The target is the S4 domain-containing protein YaaA from Streptococcus.

Target sequence: MDYKLFDDYITLQSLLKDQGIIQTGGAVKQFLAQHTVLLNGTEENRRGKKLYRGDVIEIPGINTSISISSPSVDEMKEYQKDLIEKERLAKKIKELNKENKKQKTAIRFPGT

Starting antibody Fv, numbered sequentially along each chain: VH: EVTLKESGPALVKPTQTLTLTCTFSGFSMSDGTAVVGWIRQPPGKALEWLANIWGNDKKHYNPSLKNRLTISKDTSKNQVVLTMTNMDPVDTATYYCARIKRGAFDVWGQGTMVTVSS VL: DIQMTQSPSSLSASVGDRVTITCLASEDIGKGLAWYQQKPGKAPKLLIYALNSLQSGVPSRFSGSGSGTDYTLTISSLQPEDFATYYCQQAKQLPLTFGGGTKVEIK

Modelled complex:
């Protein structure tokens, strides 16, 4: 499998959750106790271990290998575009909630 | 079927540089998680790990030999190349390349004997 | 570096015997252990990976066990084709290191 890393790093716990190998962060301790996890060919059992581009994760017990790779220039552009759009929508929703409060207050008749 | 085969000189003089080529089939180094490593075994002695290379071009070297080893690959030719500088008679050994999976060398080449002698 | 010490260095046994080979690590290696068989003039062959997982095509009479620093390869009923030298290898940390080997001779 291939995981494209857009941030500076991802923790082992976050990678396992992102890949659907564990459902919650709370499950990570038991998973790491039951399964061998290899980082670049050697055992890793620290849930908070930072993983970087070029790292390879293996989990022999579930026959899974994950290569952490760099996004392409086009993929990074699309990622940044999506972040800008999410921020724009979040700001728009915040303004719409503010306007809805104003309209509801203004509709109320004074002297109740 | 996965196979690997080592090629290179059988005899090297002291101080010369050894170049070994591993040619393999049945898997590709275009897979970023694929790993090939080199191991040597002096006559009658234990195995010693030398270097690993991943399909994504990550490399690791045995620190006891750190300034003498260079590992590289040619993905299109299914080849991995090991270069070892400043050879000495103590480097006389059988040299193996092997695929690495699950923290272990799961398929080995037949090995090539390299003698370092005047 | 993690040192791997094998014992015994050699042993003689009869066909049908239960054979046990020990590998001691200089520090805790968890499940990062593999076992290999090597016959004279041949490359090593992987038997066991990840402590106790049997490689495809390896007979079930071979098994691996252990924890912490103490690890064991067991051959439940020795066969004539099991005459070989056996090596352990740790994958806990770099450099990857091997034990010194145990030579098994058939009486």
């Amino acid at each position: 499998m291939d995981y494209k890393l857009f941030d500076d790093y991802i923790t082992l716990q976050s990678l396992l959750k992102d890949q659907g190998i564990i459902q919650t962060g709370g499950a990570v301790k038991q998973f790491l106790a039951q399964h061998t996890v290899l980082l670049n060919g050697t055992e890793e059992n620290r849930r908070g271990k930072k993983l970087y581009r070029g790292d390879v994760i293996e989990i022999p017990g579930i026959n899974t290998s994950i290569s952490i790779s760099s996004p392409s220039v086009d993929e990074m552009k699309e990622y940044q575009k999506d972040l800008i759009e999410k921020e724009r929508l979040a700001k728009k929703i915040k303004e719409l909630n503010k306007e809805n409060k104003k309209q509801k207050t203004a509709i109320r008749f004074p002297g109740t | 079927e996965v196979t690997l085969k080592e090629s290179g000189p059988a005899l090297v003089k002291p101080t010369q540089t050894l170049t070994l080529t591993c040619t393999f089939s049945g898997f590709s180094m275009s897979d970023g998680t694929a790993v090939v490593g080199w191991i040597r075994q002096p006559p009658g002695k234990a195995l010693e790990w030398l270097a690993n290379i991943w399909g994504n071009d990550k490399k690791h070297y045995n620190p006891s030999l750190k300034n003498r080893l260079t590992i590289s690959k040619d993905t299109s030719k299914n080849q991995v190349v090991l270069t070892m500088t400043n050879m000495d008679p103590v480097d006389t050994a059988t040299y193996y390349c092997a695929r690495i999976k699950r923290g272990a060398f799961d398929v080995w080449g037949q090995g090539t004997m390299v003698t370092v002698s005047s | 570096d993690i040192q791997m010490t094998q014992s015994p260095s050699s042993l003689s046994a009869s066909v049908g015997d239960r054979v046990t080979i020990t590998c001691l690590a200089s520090e805790d290696i968890g499940k990062g252990l593999a076992w290999y068989q090597q016959k004279p003039g041949k490359a090593p062959k992987l038997l066991i990976y990840a402590l106790n997982s049997l490689q495809s095509g390896v007979p079930s009479r071979f098994s691996g066990s252990g924890s912490g620093t103490d690890y064991t390869l067991t051959i439940s009923s020795l066969q004539p084709e099991d005459f070989a030298t056996y090596y352990c290898q740790q994958a806990k940390q770099l450099p990857l290191t091997f034990g010194g080997g145990t030579k098994v001779e058939i009486k």

The structures and the changes in binding described here are all predicted, not measured.

Grafting VH N56S onto the starting design, our first template, greatly loosens its predicted grip on the target. In CDR-H2, VH N56 hydrogen-bonds to the backbone of target G54, whereas the serine variant cannot be placed on the target with confidence. Serine is shorter and probably fails to reach that backbone, so the asparagine stays.

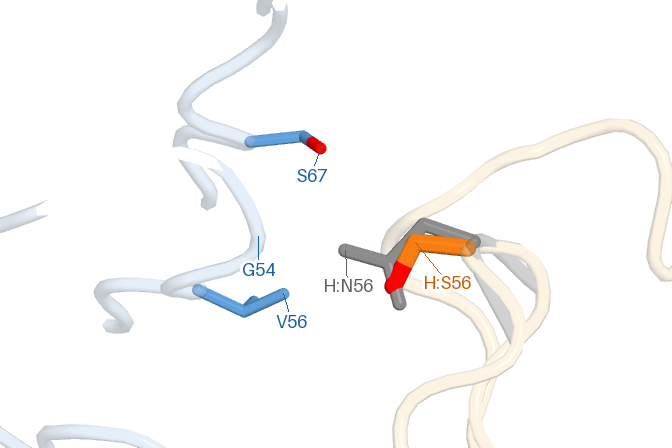
VH N56S laid onto the template's pose, with the old side chain gray, the new one orange and target G54, V56 and S67 blue. In every panel, a dashed line is a polar contact in that particular model; some don't hold up in repeat predictions, and the text doesn't count them.

The next candidate is VL Y49M, and its predicted binding is far weaker than the template's. This framework tyrosine only grazes target P60, yet with methionine no reliable binding mode emerges. So light a contact hardly explains the loss, though the ring may support the neighbouring loops.

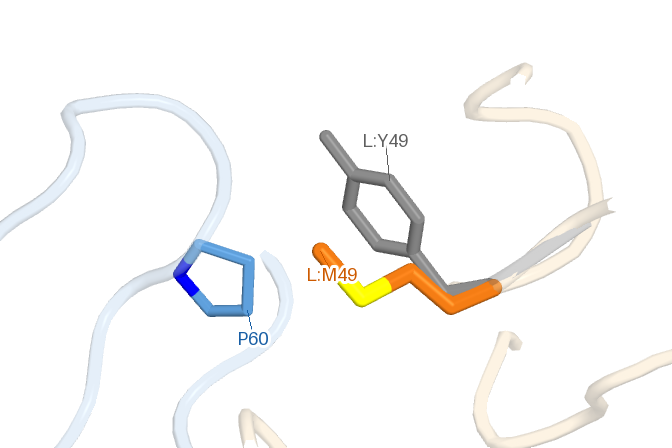
VL Y49M laid onto the template's pose, beside target P60.

With the template as the baseline, VH T33G sharply lowers predicted affinity. This CDR-H1 threonine rests against target strand residues V56, S65 and S67, and without it the modelled complex becomes uncertain. Glycine removes the packing side chain and makes the loop more flexible, and either could be responsible.

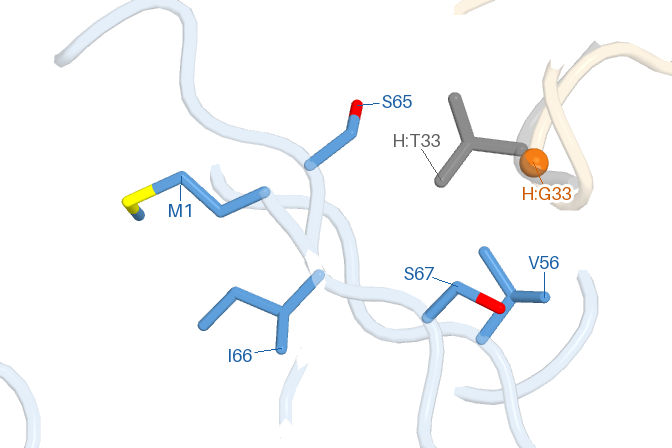
VH T33G laid onto the template's pose, near target V56, S65, I66 and S67.

All told, the VH R102F variant is predicted to bind far more strongly. The CDR-H3 arginine lies against target P60 and hydrogen-bonds to target N63, while its backbone bonds to target E58. Phenylalanine keeps the backbone bond and spreads over target E58, I59, P60 and N63, and the VL K31 backbone gains a hydrogen bond to target E43. Despite the nearby acid, this patch seems to prefer a broad, flat ring to a flexible cation. The candidate becomes the template.

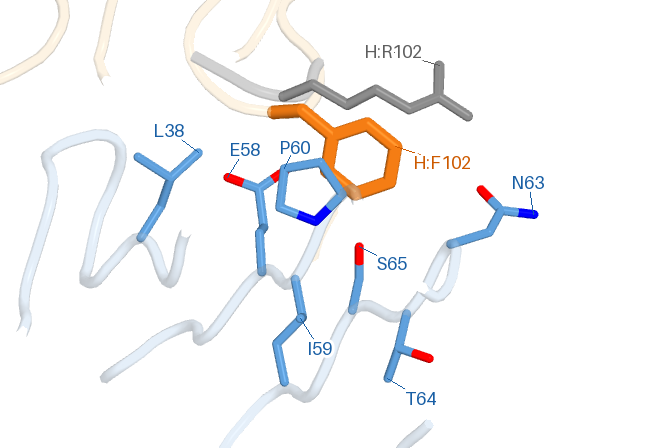
VH R102F among target E58, I59, P60 and N63.

In mutant VH G32A, predicted binding is enhanced. Glycine and alanine alike only brush target V56 and S67, so the contacts do not explain the gain. Alanine restricts the backbone and may steady CDR-H1 next to VH T33. This mutation is carried forward too.

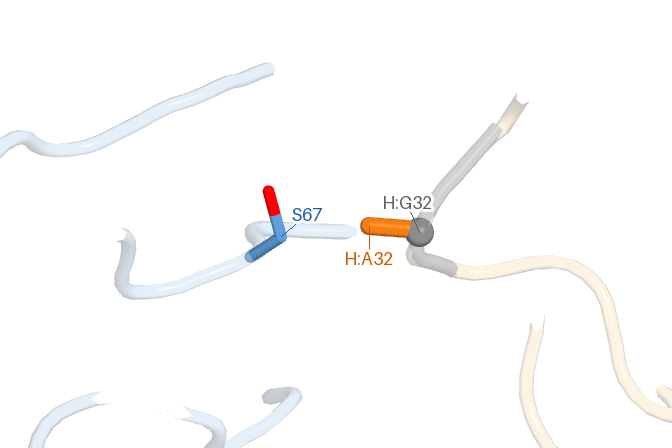
VH G32A beside target S67.

VH F102L is flagged for a large predicted loss of affinity. Leucine retains the backbone bond to target E58 and still packs against target E58 and P60, but gives up target I59 and N63. Around target E43, backbone hydrogen bonds from VL K31 and G32 are replaced by a backbone bond and packing from VL K92. Hydrophobicity alone appears insufficient without the reach of the ring, and the template keeps phenylalanine.

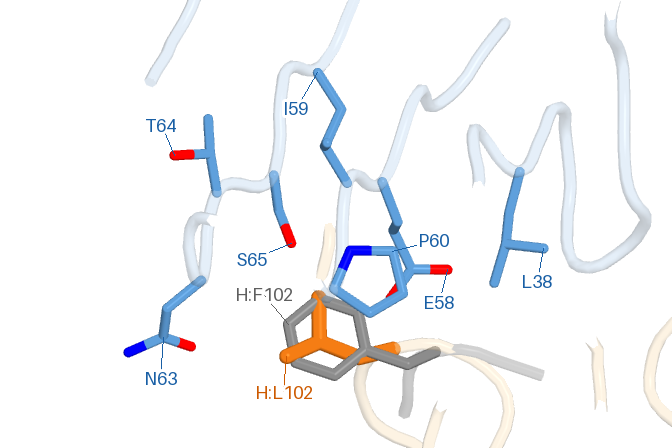
VH F102L among target E58, I59, P60 and N63.

Putting VH K58R into the template leaves its modelled grip essentially unchanged. Here the CDR-H2 lysine simply leans on target N40. Arginine does the same and adds hydrogen bonds to target N40 and the target G54 backbone, plus a salt bridge with target D55. The cost of desolvating and ordering these groups may cancel their benefit, and the mutation is not kept.

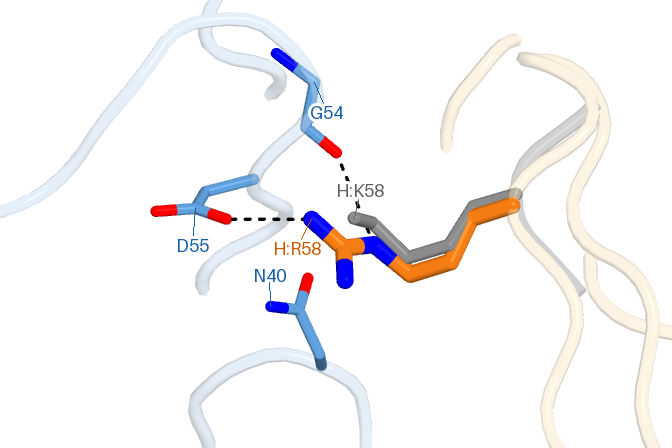
VH K58R with target N40, G54 and D55.

For the VH I100F variant, computed binding is stronger than that of the template. The CDR-H3 isoleucine makes no consistent contact, while phenylalanine reaches target G41, although VH F102 loses its packing against target I59. A glycine leaves its backbone exposed, which plausibly gives the ring a flat place to rest. This candidate is the new template.

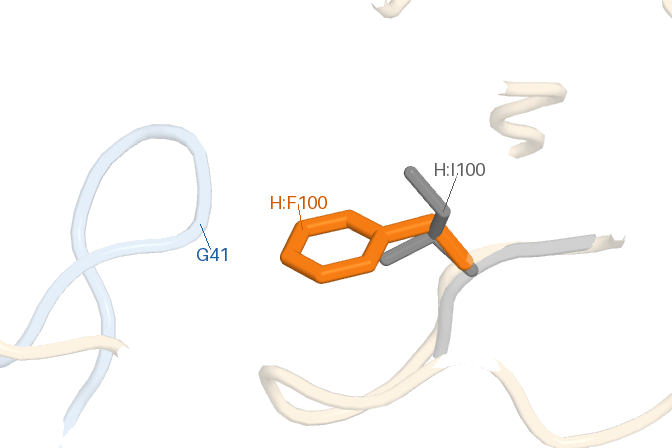
VH I100F beside target G41.

Relative to that template, VH K101R keeps predicted affinity at baseline. The lysine, between the CDR-H3 phenylalanines, only skims target E58, and arginine instead hydrogen-bonds to target N63. As at VH position 58, extra polar bonding brings no evident return, so lysine remains.

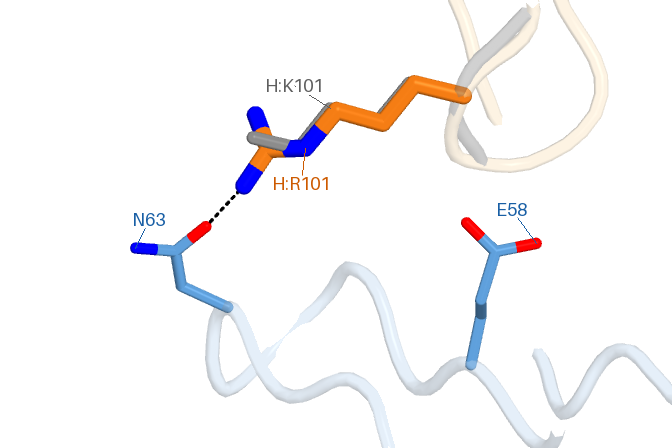
VH K101R with target E58 and N63.

On balance, the VL L94T variant is expected to bind no differently. The CDR-L3 leucine sits against target T42, which the smaller threonine scarcely reaches. That packing seems to contribute little, and the template is unchanged.

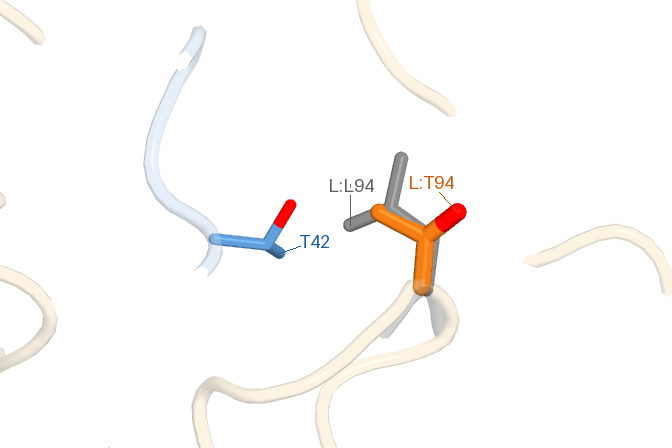
VL L94T beside target T42.

In mutant VL K31F, predicted binding is diminished. The CDR-L1 lysine hydrogen-bonds to the backbone of target A33, lies along target T36 and uses its own backbone to bond to target E43. Phenylalanine preserves the latter contacts and adds packing against target H35, but the bond to target A33 goes, and VL A50 loses contact with target T36. The end of this target helix probably suits a lysine, which can donate to exposed carbonyls as a phenyl ring cannot. Lysine is retained.

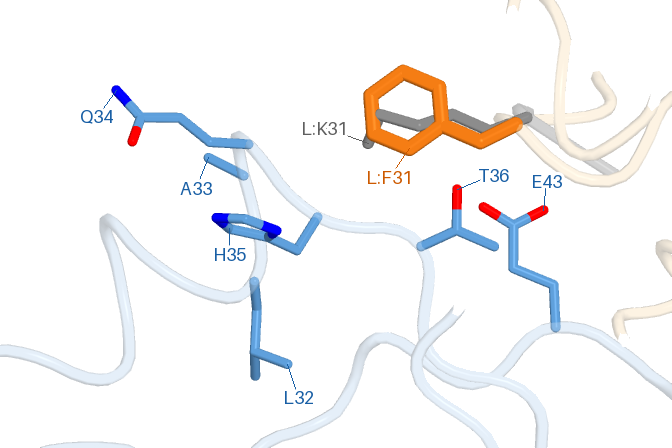
VL K31F near target A33, H35, T36 and E43.

VL G30N registers as roughly neutral for predicted affinity. The CDR-L1 glycine is at the fringe of target E43, and with asparagine the backbone forms a hydrogen bond to it. VL K92 also packs against target E43 and VH K58 forms a salt bridge with target D55, while VL A50 leaves target T36. This looks like an even trade, and it is not carried forward.

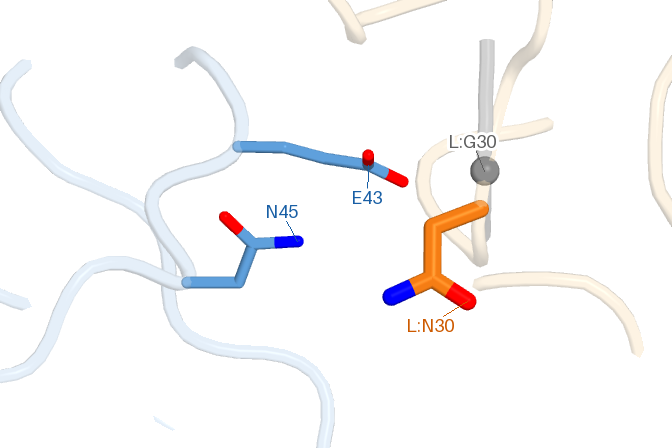
VL G30N with target E43 and N45.

Introducing VL L94N into the template leaves its predicted grip about the same. Like threonine, asparagine reduces the leucine's packing against target T42 to a glancing contact, and the salt bridge from VH K58 to target D55 appears again. The position apparently does not require a hydrophobic side chain, though leucine stays.

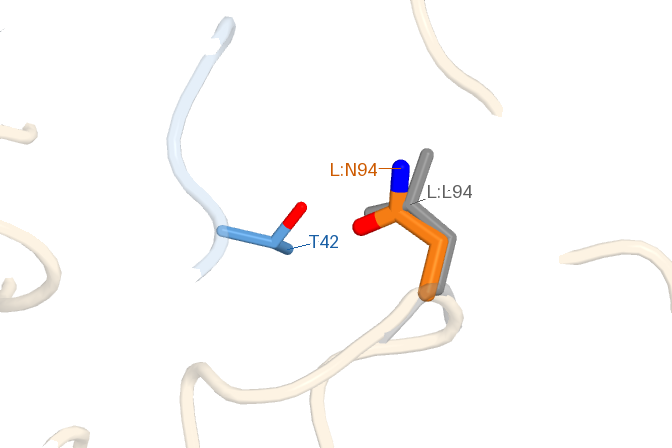
VL L94N beside target T42.

Turning to VL G30P, computed binding is on par with the template's. Proline, like glycine, makes only marginal contact with target E43. Its neighbour VL K31 gains a hydrogen bond to the backbone of target L32 and packing against target H35. The loop seems to accept a rigid residue without profiting from it, so the template stands.

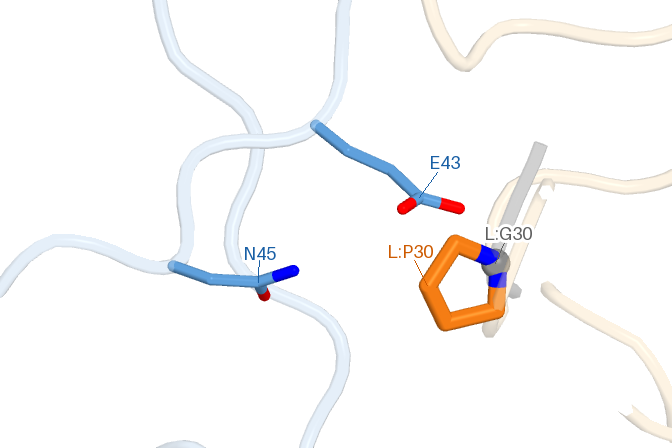
VL G30P with target E43 and N45.

Against the same template, VL I29H holds predicted affinity level. The CDR-L1 isoleucine just grazes target E43, and histidine has no persistent target contact. VL K92 picks up packing against target E43 as VL A50 loses it against target T36. There is probably little direct interaction to lose here, and the mutation is set aside.

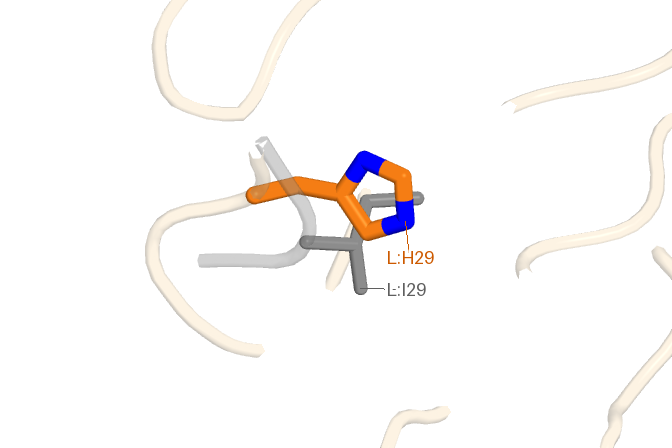
VL I29H, with no target residue close enough to be drawn.

Taken as a whole, the VH F102L variant, now made with VH F100 present, is predicted to bind far more weakly. Leucine again keeps the backbone bond to target E58 and the packing against target E58 and P60, but loses target N63. VL K31 and A50 both come off target T36. A salt bridge from VH K58 to target D55 and a bond from VL K31 to the target Q34 backbone do not compensate. The same result in both backgrounds suggests that the ring itself matters.

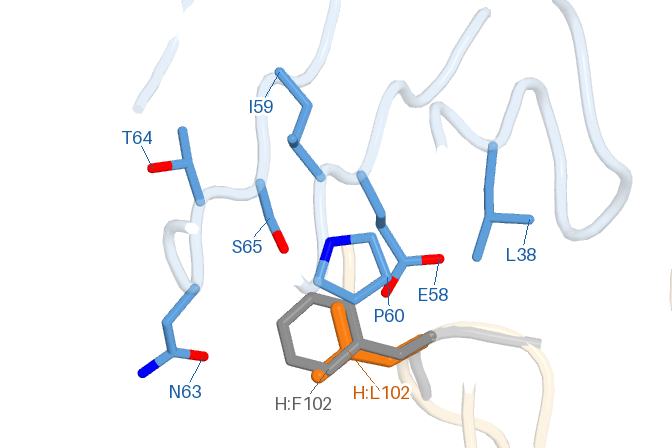
VH F102L in the VH F100 background, among target E58, I59, P60 and N63.

The best design overall is VH G32A/I100F/R102F with VL unchanged. Its interface is modelled with confidence, and it is predicted to bind far better than the start.

Final sequence: VH: EVTLKESGPALVKPTQTLTLTCTFSGFSMSDATAVVGWIRQPPGKALEWLANIWGNDKKHYNPSLKNRLTISKDTSKNQVVLTMTNMDPVDTATYYCARFKFGAFDVWGQGTMVTVSS VL: DIQMTQSPSSLSASVGDRVTITCLASEDIGKGLAWYQQKPGKAPKLLIYALNSLQSGVPSRFSGSGSGTDYTLTISSLQPEDFATYYCQQAKQLPLTFGGGTKVEIK

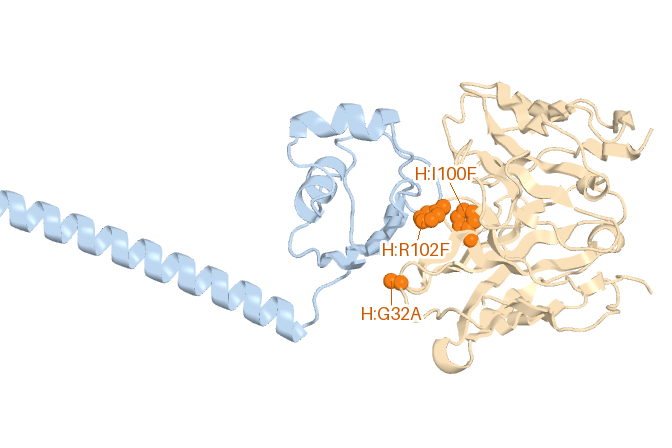
The whole final complex, with the target pale blue, the binder pale orange and the VH G32A/I100F/R102F side chains as orange spheres.

Against this target, the predictions favor aromatic packing from CDR-H3: above all VH F102 over target E58, P60 and N63, and then VH F100 against target G41. They also favor alanine over glycine at VH 32, threonine at VH 33 against the target strands, asparagine at VH 56 for the target G54 backbone, lysine at VL 31 by the helix end, and tyrosine at VL 49 beside target P60. VL positions 29, 30 and 94 tolerate the substitutions tried, and extra polar bonds from arginine at VH 58 or 101 bring no predicted gain. The changes to avoid are leucine or arginine at VH 102, trimming VH T33 or N56, methionine at VL 49, and trading the hydrogen-bond donor of VL K31 for a phenyl ring.